# Substitutions at the interface between a nanobody and a DUF1292 protein

The starting design was a 124-residue nanobody whose CDR loops lay across the β-strands of its target, a DUF1292 domain-containing protein from Bacillales, with CDR1 reaching an adjoining helix. All structures and binding effects described here were computed, not measured.

Target sequence: MIQVLEAGMEHNKEEGYVGRVAFQVENHKLPYEITLFSKSGRDWGYGLFFWKESGSEEQIEEVEELLEDNDELFELLVNAAKAKL

Starting nanobody: QVQLVESGGGLVQAGGSLRLSCAASRYGSGFGPMAWFRRAPGKEREFVAAISVNGVTTYYADSVKGRFTISRDHAKNTVSLQMNSLRPEDTAVYYCAISSTLFATTPEEDFAYWGQGTRVTVSA

This is the structural model for those sequences.
């Protein structure tokens, strides 16, 4: 299970949408932060990092695989950030 | 901790070109807009160029406009600085930095994470 800890997003004309979501994955050592960006709000790029402290490299790779394989998880994170607009 | 590793520095003759690269680790809270700063001997560190997270928005110091180009490669999580038409006054240690802000920025105080720098020497 994923628990959202913090979320935010902003928009400006030049860069489009940029957001960040901090989240915890059940049974993982430490939380993560995803940065989300899109010019249009429809097509999103992302970068995945540890939140504040480095955790397990194996676990963050598992999260990357989950994000790439699971559209519902990715959309959950995007929507969490959008809700803060 | 976010780690930044600069490379590509060296000795080059005036009029020459050099390409700097900076690789950012994906660990830690450091993914954000990126920039290059430089410090010449005996001077304060100054802004050179910045780039937004998505690579679309760029800023340049007036002294380097038209000669330097900042770019980033999302797949490799790197930022590069292409330096053309180099001059002796470009001699400095060049630092890569990542901002904690969401949008691209230029003031030094907005940058949270710094590399150790790579030296560029431009001979007359």
């Amino acid at each position: 299970m994923i628990q959202v800890l913090e979320a935010g997003m902003e928009h400006n004309k030049e860069e489009g949408y940029v957001g960040r979501v901090a989240f915890q994955v059940e049974n993982h050592k430490l939380p993560y932060e995803i940065t989300l960006f899109s010019k249009s709000g429809r097509d999103w790029g992302y970068g995945l990092f540890f939140w504040k402290e480095s955790g397990s490299e194996e676990q963050i790779e598992e999260v990357e695989e989950l994000l790439e394989d699971n559209d519902e998880l990715f959309e959950l994170l995007v929507n969490a950030a959008k809700a803060k607009l | 901790q976010v780690q930044l590793v600069e490379s590509g520095g060296g000795l080059v003759q005036a009029g020459g070109s050099l390409r700097l690269s900076c690789a950012a680790s994906r660990y830690g809270s450091g993914f954000g807009p990126m920039a290059w700063f430089r410090r010449a001997p005996g001077k304060e560190r100054e802004f050179v160029a910045a780039i937004s997270v998505n690579g679309v928005t760029t800023y340049y110091a007036d002294s380097v406009k038209g000669r330097f180009t900042i770019s980033r490669d999302h797949a490799k999580n790197t930022v590069s600085l292409q330096m053309n038409s180099l001059r002796p006054e470009d001699t400095a240690v060049y630092y890569c930095a990542i901002s904690s802000t969401l949008f691209a920025t230029t003031p030094e105080e907005d940058f949270a994470y710094w590399g150790q720098g790579t030296r560029v020497t431009v001979s007359a």

Residues are numbered sequentially along each chain, without an antibody numbering scheme. In CDR1, Arg26 formed a salt bridge with target Glu64, and Phe31 rested on target Thr35, Phe37, Gly47 and Phe49. CDR2 met target Glu15 and Phe37. In CDR3, Leu102 and Phe103 covered target Val18, while the neighbouring backbone hydrogen-bonded to target Glu15 and Arg20. Each nanobody mutant was compared with the incumbent, the best design up to that point.

## 1. Tyr27→Arg + Gly28→Asp + Ser100→Trp + Leu102→Asp

Tyr27 lay against target Phe50, which Gly28 grazed; the Ser100 backbone bonded to target Arg20, and Leu102 covered target Glu10, Val18 and Arg20. The predicted verdict was strongly destabilizing for binding. No reliable pose emerged, perhaps partly because Asp102 put negative charge beside target Glu10.

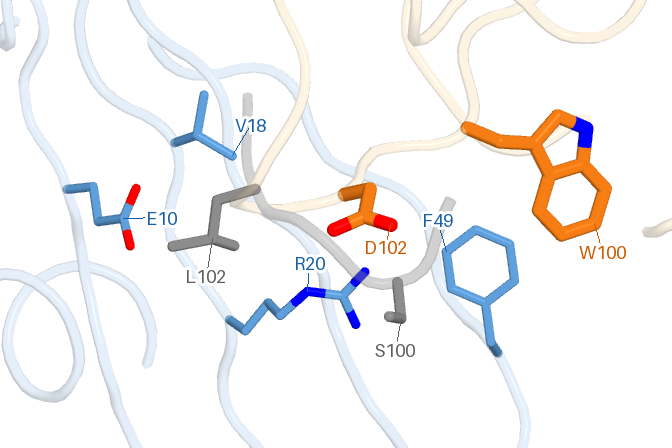
Leu102→Asp and Ser100→Trp near target Glu10, Val18 and Arg20, with old side chains gray, new ones orange and target residues blue. The close-ups each come from a single predicted structure, whose polar contacts are dashed; the discussion ignores those that don't recur across predictions.

## 2. Asn54→Leu + Thr57→Ser

Asn54 touched target Phe37 and hydrogen-bonded to the backbone of target Glu15, a residue Thr57 also contacted. With these substitutions, the modelled complex seemed far more loosely bound. Its geometry was uncertain, but leucine cannot make the amide's hydrogen bond, and serine offers less packing surface; either loss may have mattered.

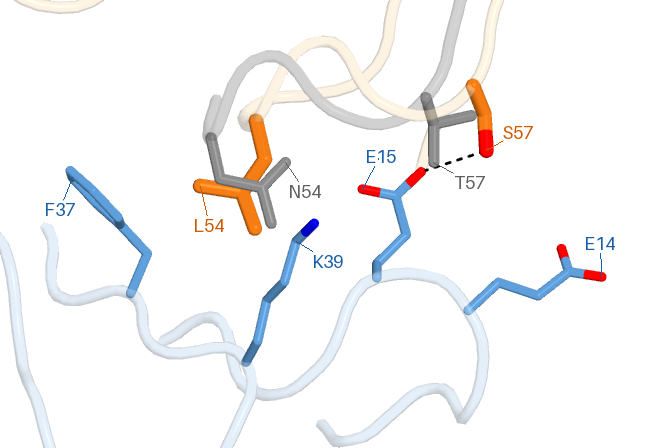
Asn54→Leu and Thr57→Ser beside target Glu14, Glu15 and Phe37.

## 3. Arg26→Val + Asn54→Phe

Arg26 engaged target Phe49 and Glu64, and Asn54 linked target Glu15 and Phe37. The model indicated a greatly weakened interface. The nanobody could not be placed with confidence, plausibly because neither hydrophobic replacement could supply the original polar bonds.

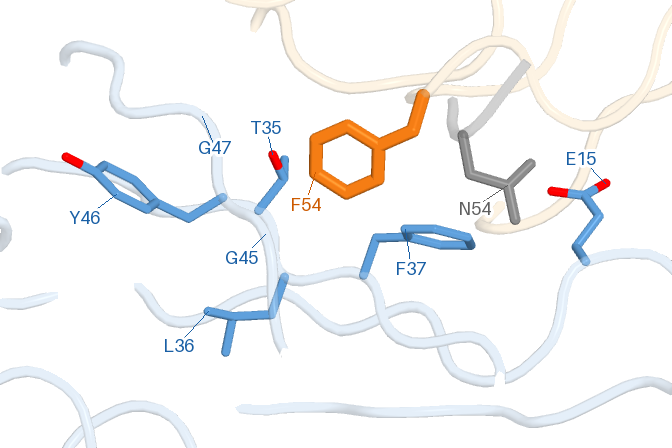
Asn54→Phe near target Glu15, Thr35 and Phe37.

## 4. Arg26→Met + Pro33→Ile + Asn54→His + Val56→Ala

Arg26 and Asn54 bonded to target Glu64 and Glu15, while Pro33 and Val56 brushed target Arg20 and Glu14, respectively. The change was predicted to be sharply affinity-reducing. No dependable pose resulted; losing arginine's charge or proline's restraint on the loop could have contributed.

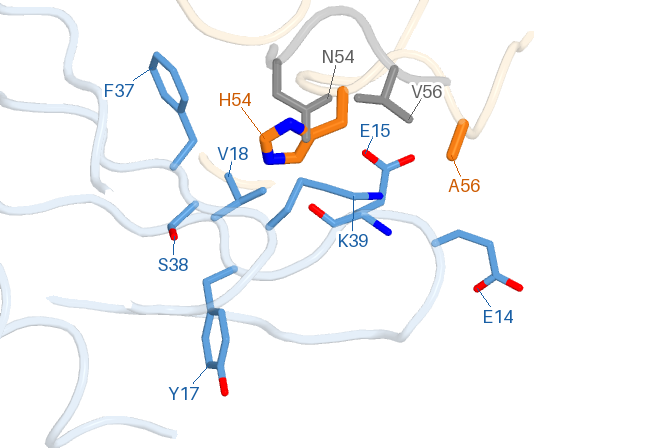
Asn54→His and Val56→Ala near target Glu14, Glu15 and Phe37.

## 5. Thr57→Asn + Phe103→Gln

Thr57 touched target Glu15, and Phe103 nestled among target Glu10, His11, Asn12, Glu15 and Val18. The computed verdict was a large destabilization of binding. New contacts could not be assigned, but glutamine probably replaced the ring's broad nonpolar face poorly.

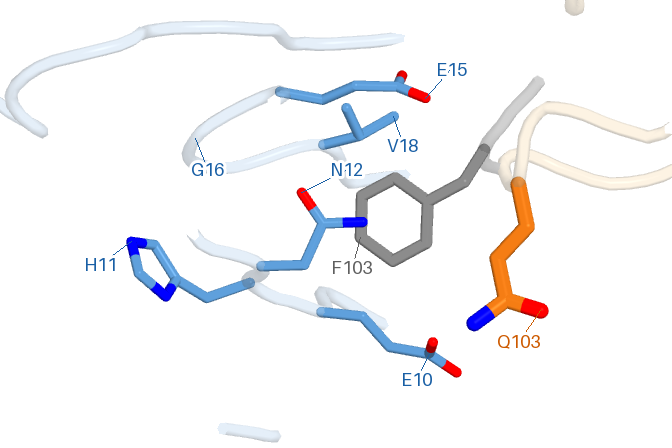
Phe103→Gln, overlaid on the incumbent's pose, among target His11, Asn12 and Val18.

## 6. Phe31→Asp + Phe103→Tyr

Phe31 sat against target Phe37 and Phe49, and Phe103 against target His11 and Val18. With this pair, the predicted complex appeared much looser. It had no well-defined arrangement. Burying aspartate on an aromatic surface would be costly, although the added tyrosine hydroxyl might also have interfered.

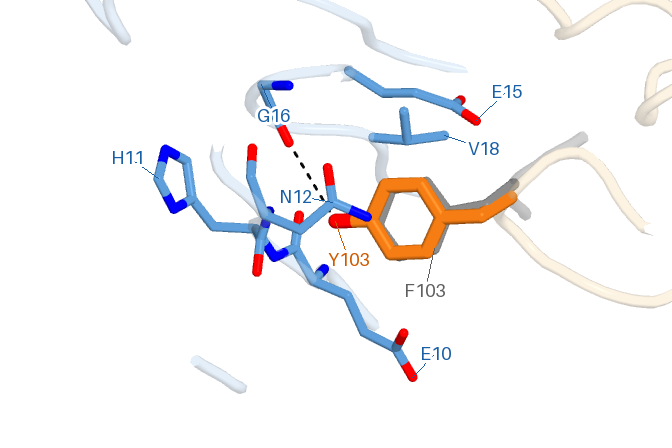
Phe103→Tyr among target Glu10, His11, Asn12 and Val18.

## 7. Val56→Asp + Thr101→Arg

Val56 only skimmed target Glu14, and the Thr101 backbone hydrogen-bonded to target Arg20. According to the model, the pair strengthened the interface, and this mutant became the incumbent.

Asp56 made no persistent contact, and Arg101 merely grazed target Arg20. The gains lay elsewhere: Arg26 and Gly28 formed backbone hydrogen bonds with the backbone of target Phe50, and Thr57 settled against target Glu14. The new side chains' own contacts did not explain the improvement, which may have reflected a shift in how the loops were seated.

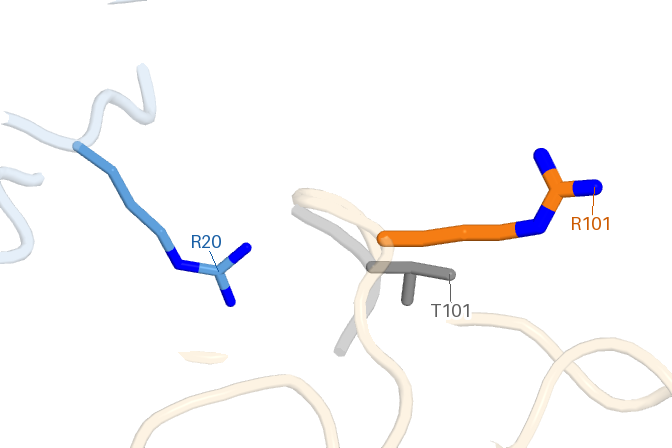
Thr101→Arg beside target Arg20.

## 8. Gly28→Asn + Asn54→Phe + Thr57→Asp + Thr106→Asp

Gly28 now bonded to the backbone of target Phe50 and Trp51, Asn54 touched target Phe37, and Thr57 met target Glu14; Thr106 had no stable partner. Predicted affinity fell steeply. No trustworthy pose remained, and repulsion between Asp57 and target Glu14 and Glu15 was one possible cause.

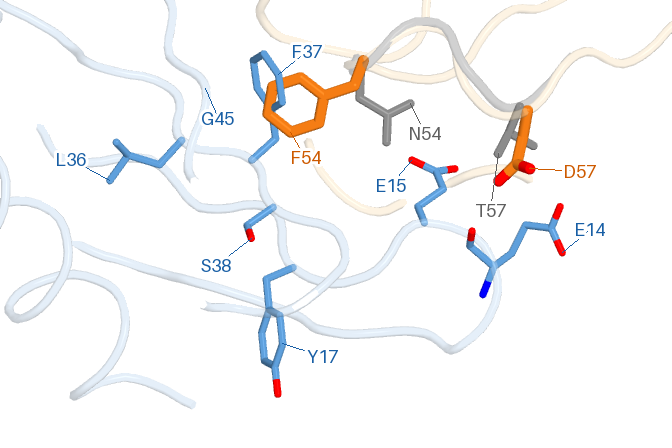
Asn54→Phe and Thr57→Asp, overlaid on the incumbent's pose, near target Glu14, Glu15 and Phe37.

## 9. Ser52→Gly + Leu102→Ile

Ser52 leaned on target Glu15, and Leu102 on target Met9, Glu10, Val18 and Arg20. The predicted verdict was roughly neutral for binding, so the incumbent stayed.

Gly52 scarcely reached target Glu15, while Ile102 retained target Glu10 and Val18. Phe31, Thr57 and Ser100 lost their respective contacts with target Phe37, Glu14 and Arg20. These losses were apparently tolerable, perhaps because isoleucine preserved the nonpolar cover over target Val18.

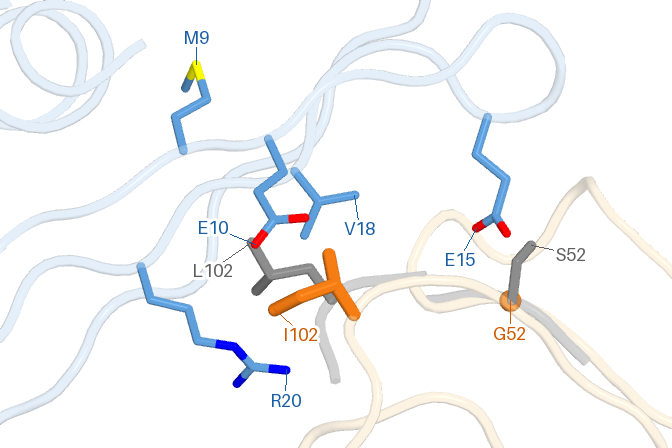
Leu102→Ile and Ser52→Gly near target Glu10, Glu15, Val18 and Arg20.

## 10. Tyr27→Gln + Phe103→Arg

Tyr27 contacted target Phe50, Glu53 and Ser54, and Phe103 occupied its site beside target Val18. With both replaced, the modelled complex seemed far less tightly bound. Its pose was unresolved. Despite the nearby target glutamates, a positive charge apparently could not compensate for losing both rings.

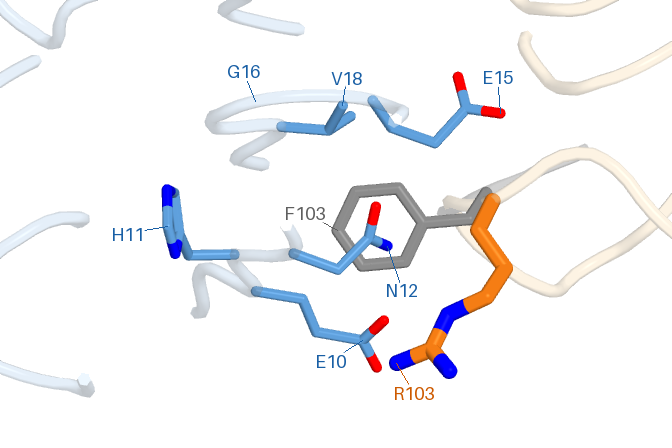
Phe103→Arg among target Glu10, Glu15 and Val18.

## 11. Arg26→Phe + Phe31→Leu + Leu102→Ile + Phe103→Lys

Arg26 paired with target Glu64, Phe31 met target Phe37 and Phe49, and Leu102 and Phe103 shared target Val18. The model reported a much weaker interface, with no credible placement. Because Ile102 had been tolerated in mutant 9, the lost salt bridge and the replaced rings were likelier causes.

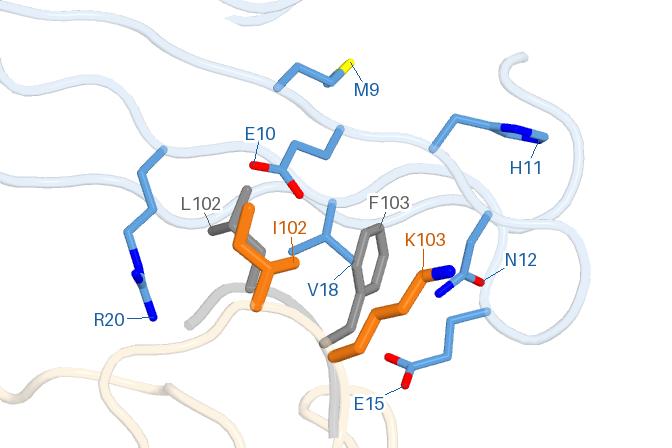
Leu102→Ile and Phe103→Lys, overlaid on the incumbent's pose, near target Glu10, Val18 and Arg20.

## 12. Arg26→Met + Ser29→His + Ser100→Ile + Leu102→Glu

Arg26 contacted target Phe49, Phe50, Ile60 and Glu64, Ser29 brushed target Glu33, and Ser100 and Leu102 met target Arg20. This combination was computed to be strongly affinity-reducing. Its contacts were indeterminate, but removing a positive charge and adding a negative one probably suited this acidic surface poorly.

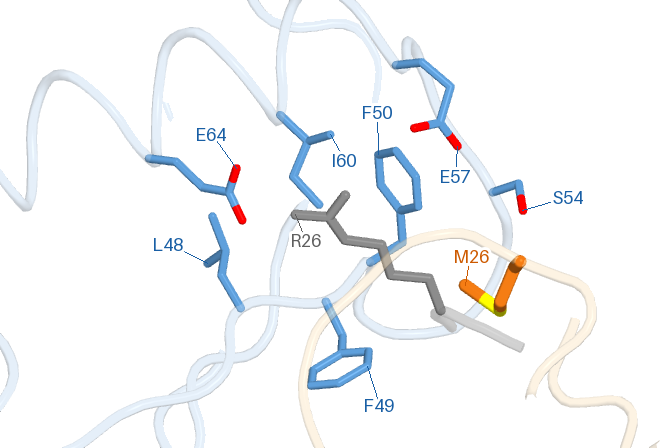
Arg26→Met, overlaid on the incumbent's pose, near target Phe49, Ile60 and Glu64.

## 13. Pro33→Ala + Phe103→Tyr

Pro33 lightly touched target Arg20, while Phe103 lay along target Glu10, His11 and Asn12. The prediction was severely destabilizing for binding, and gave no reliable pose. Together with mutant 6, this suggested little room for a hydroxyl at position 103, although neither mutant isolated it and alanine may have loosened CDR1.

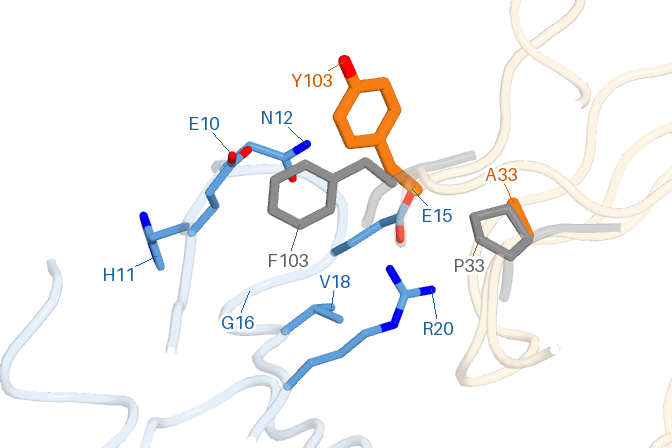
Phe103→Tyr and Pro33→Ala, overlaid on the incumbent's pose, near target His11, Val18 and Arg20.

## 14. Tyr27→Phe + Gly28→Glu + Phe31→Leu + Ser52→Trp

Tyr27 and Gly28 adjoined target Phe50, Phe31 covered target Phe37 and Phe49, and Ser52 met target Glu15. With these substitutions, the computed complex looked far more loosely bound. No clear binding mode survived. Tryptophan may have crowded CDR2, and leucine may have covered the aromatic patch less fully.

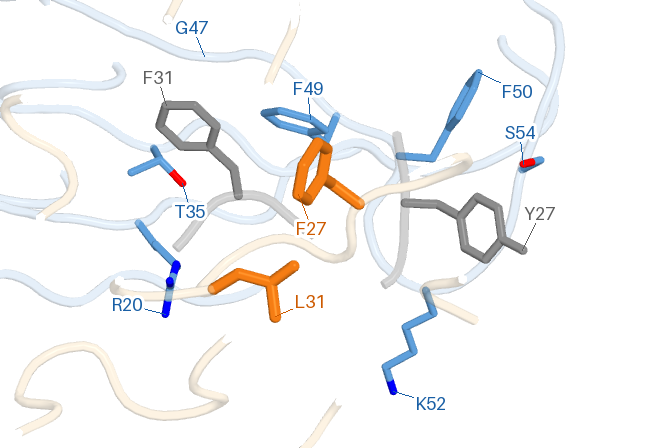
Phe31→Leu and Tyr27→Phe, overlaid on the incumbent's pose, near target Thr35, Phe49 and Phe50.

## 15. Phe31→Val + Ser52→Tyr + Leu102→Lys + Phe103→Asn

Phe31 rested on target Thr35, Phe37 and Phe49, Ser52 on target Glu15, and Leu102 and Phe103 on target Val18. The model had the interface weakening drastically. It found no convincing pose, probably because hydrophobic packing was reduced in CDR1 and CDR3 at once.

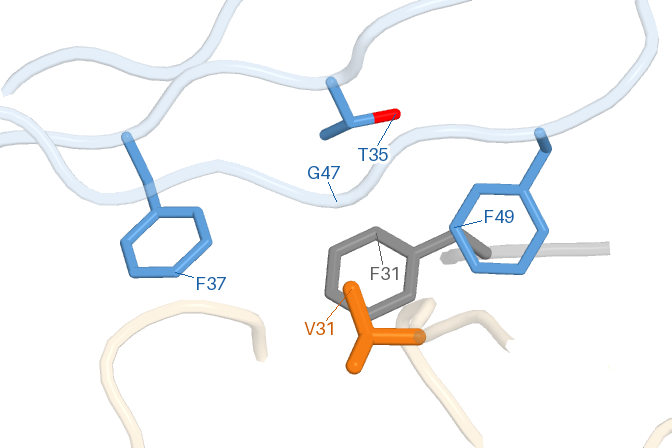
Phe31→Val, overlaid on the incumbent's pose, against target Thr35, Phe37, Gly47 and Phe49.

## 16. Arg26→Gln + Gly32→Tyr + Leu102→Arg + Phe103→Leu

Arg26 paired with target Glu64, Gly32 grazed target Arg20, Leu102 lay against that same arginine, and Phe103 touched target Val18. A large reduction in affinity was predicted. The geometry was uncertain, but Arg102 could have repelled target Arg20, compounding the loss of the salt bridge and ring.

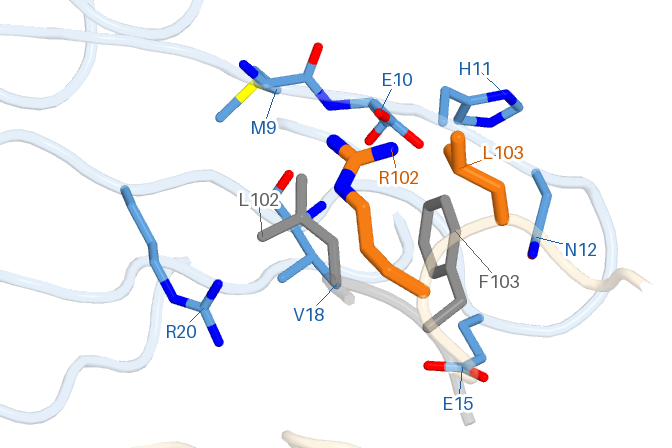
Leu102→Arg and Phe103→Leu, overlaid on the incumbent's pose, near target Glu10, Val18 and Arg20.

## 17. Tyr27→Phe + Pro33→Gln

Tyr27 lay against target Phe50, Glu53 and Ser54, and Pro33 just reached target Arg20. The modelled verdict was heavily destabilizing for binding, with no secure pose. The earlier contacts did not explain so large an effect. Proline may have shaped CDR1, though a role for the tyrosine hydroxyl could not be excluded.

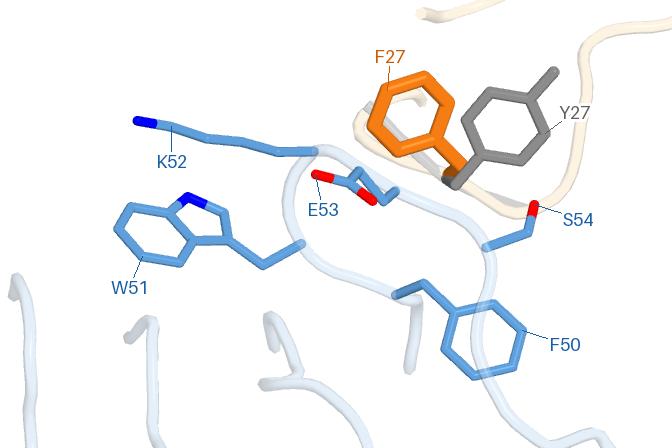
Tyr27→Phe beside target Phe50, Glu53 and Ser54.

## 18. Gly28→Tyr + Ser29→Ile + Ala104→Leu + Thr106→Val

Gly28 bonded to the backbone of target Phe50 and Trp51, Ser29 skimmed target Glu33, and the Ala104 backbone bonded to target Glu15; Thr106 had no lasting contact. With these substitutions, the predicted complex seemed far more tightly bound, and the mutant became the incumbent.

Tyr28 lay against target Phe50, Ser54 and Glu57, hydrogen-bonding to the last. Ile29 only brushed target Phe49, Leu104 kept the backbone bond, and Val106 remained unengaged. Tyr27 gained a backbone bond to target Phe50 and packing against target Ile60 and Glu61. Arg26 lost its own bond to target Phe50 and, like Asn77, left target Phe49. Tyr28 plausibly helped by joining aromatic packing on the strand to a polar bond with the helix, but its contribution was not isolated.

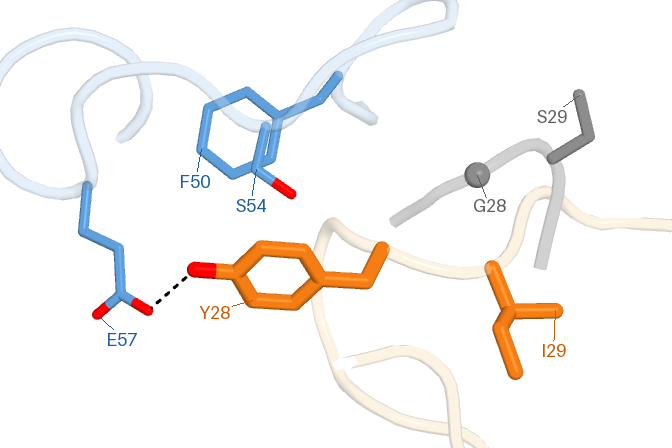
Gly28→Tyr and Ser29→Ile near target Phe50, Ser54 and Glu57, with the previous nanobody overlaid on the new pose.

## The resulting design and the target's preferences

Mutant 18 was the best design, with predicted binding far better than at the start. It carried Gly28→Tyr + Ser29→Ile + Val56→Asp + Thr101→Arg + Ala104→Leu + Thr106→Val.

Final nanobody: QVQLVESGGGLVQAGGSLRLSCAASRYYIGFGPMAWFRRAPGKEREFVAAISVNGDTTYYADSVKGRFTISRDHAKNTVSLQMNSLRPEDTAVYYCAISSRLFLTVPEEDFAYWGQGTRVTVSA

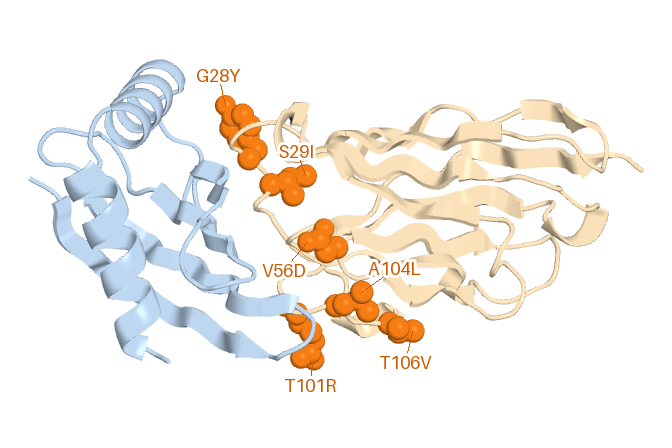
The final complex, with the target pale blue, the nanobody pale orange and side chains differing from the start as orange spheres.

The predictions favored hydrophobic anchors on the target's strands: Phe31 on target Phe37 and Phe49, Phe103 beside target His11 and Val18, and leucine or isoleucine at binder position 102. Toward the helix, they favored tyrosines at binder positions 27 and 28, which shared target Phe50 and hydrogen-bonded to target Glu64 and Glu57, respectively. Polar support came from Arg26 paired with target Glu64, Asn54 bonded to target Glu15, and loop backbones bonded to target Arg20 and Glu15.

The predictions disfavored combinations that replaced Phe31 or Phe103, put a charge at binder position 102 or bulk at 52, or removed Arg26, Tyr27, Pro33, Asn54 or Thr57. Because every mutant combined substitutions, these individual preferences remain inferences. Both predicted gains kept the anchors intact and changed residues whose side chains had made little contact with the target.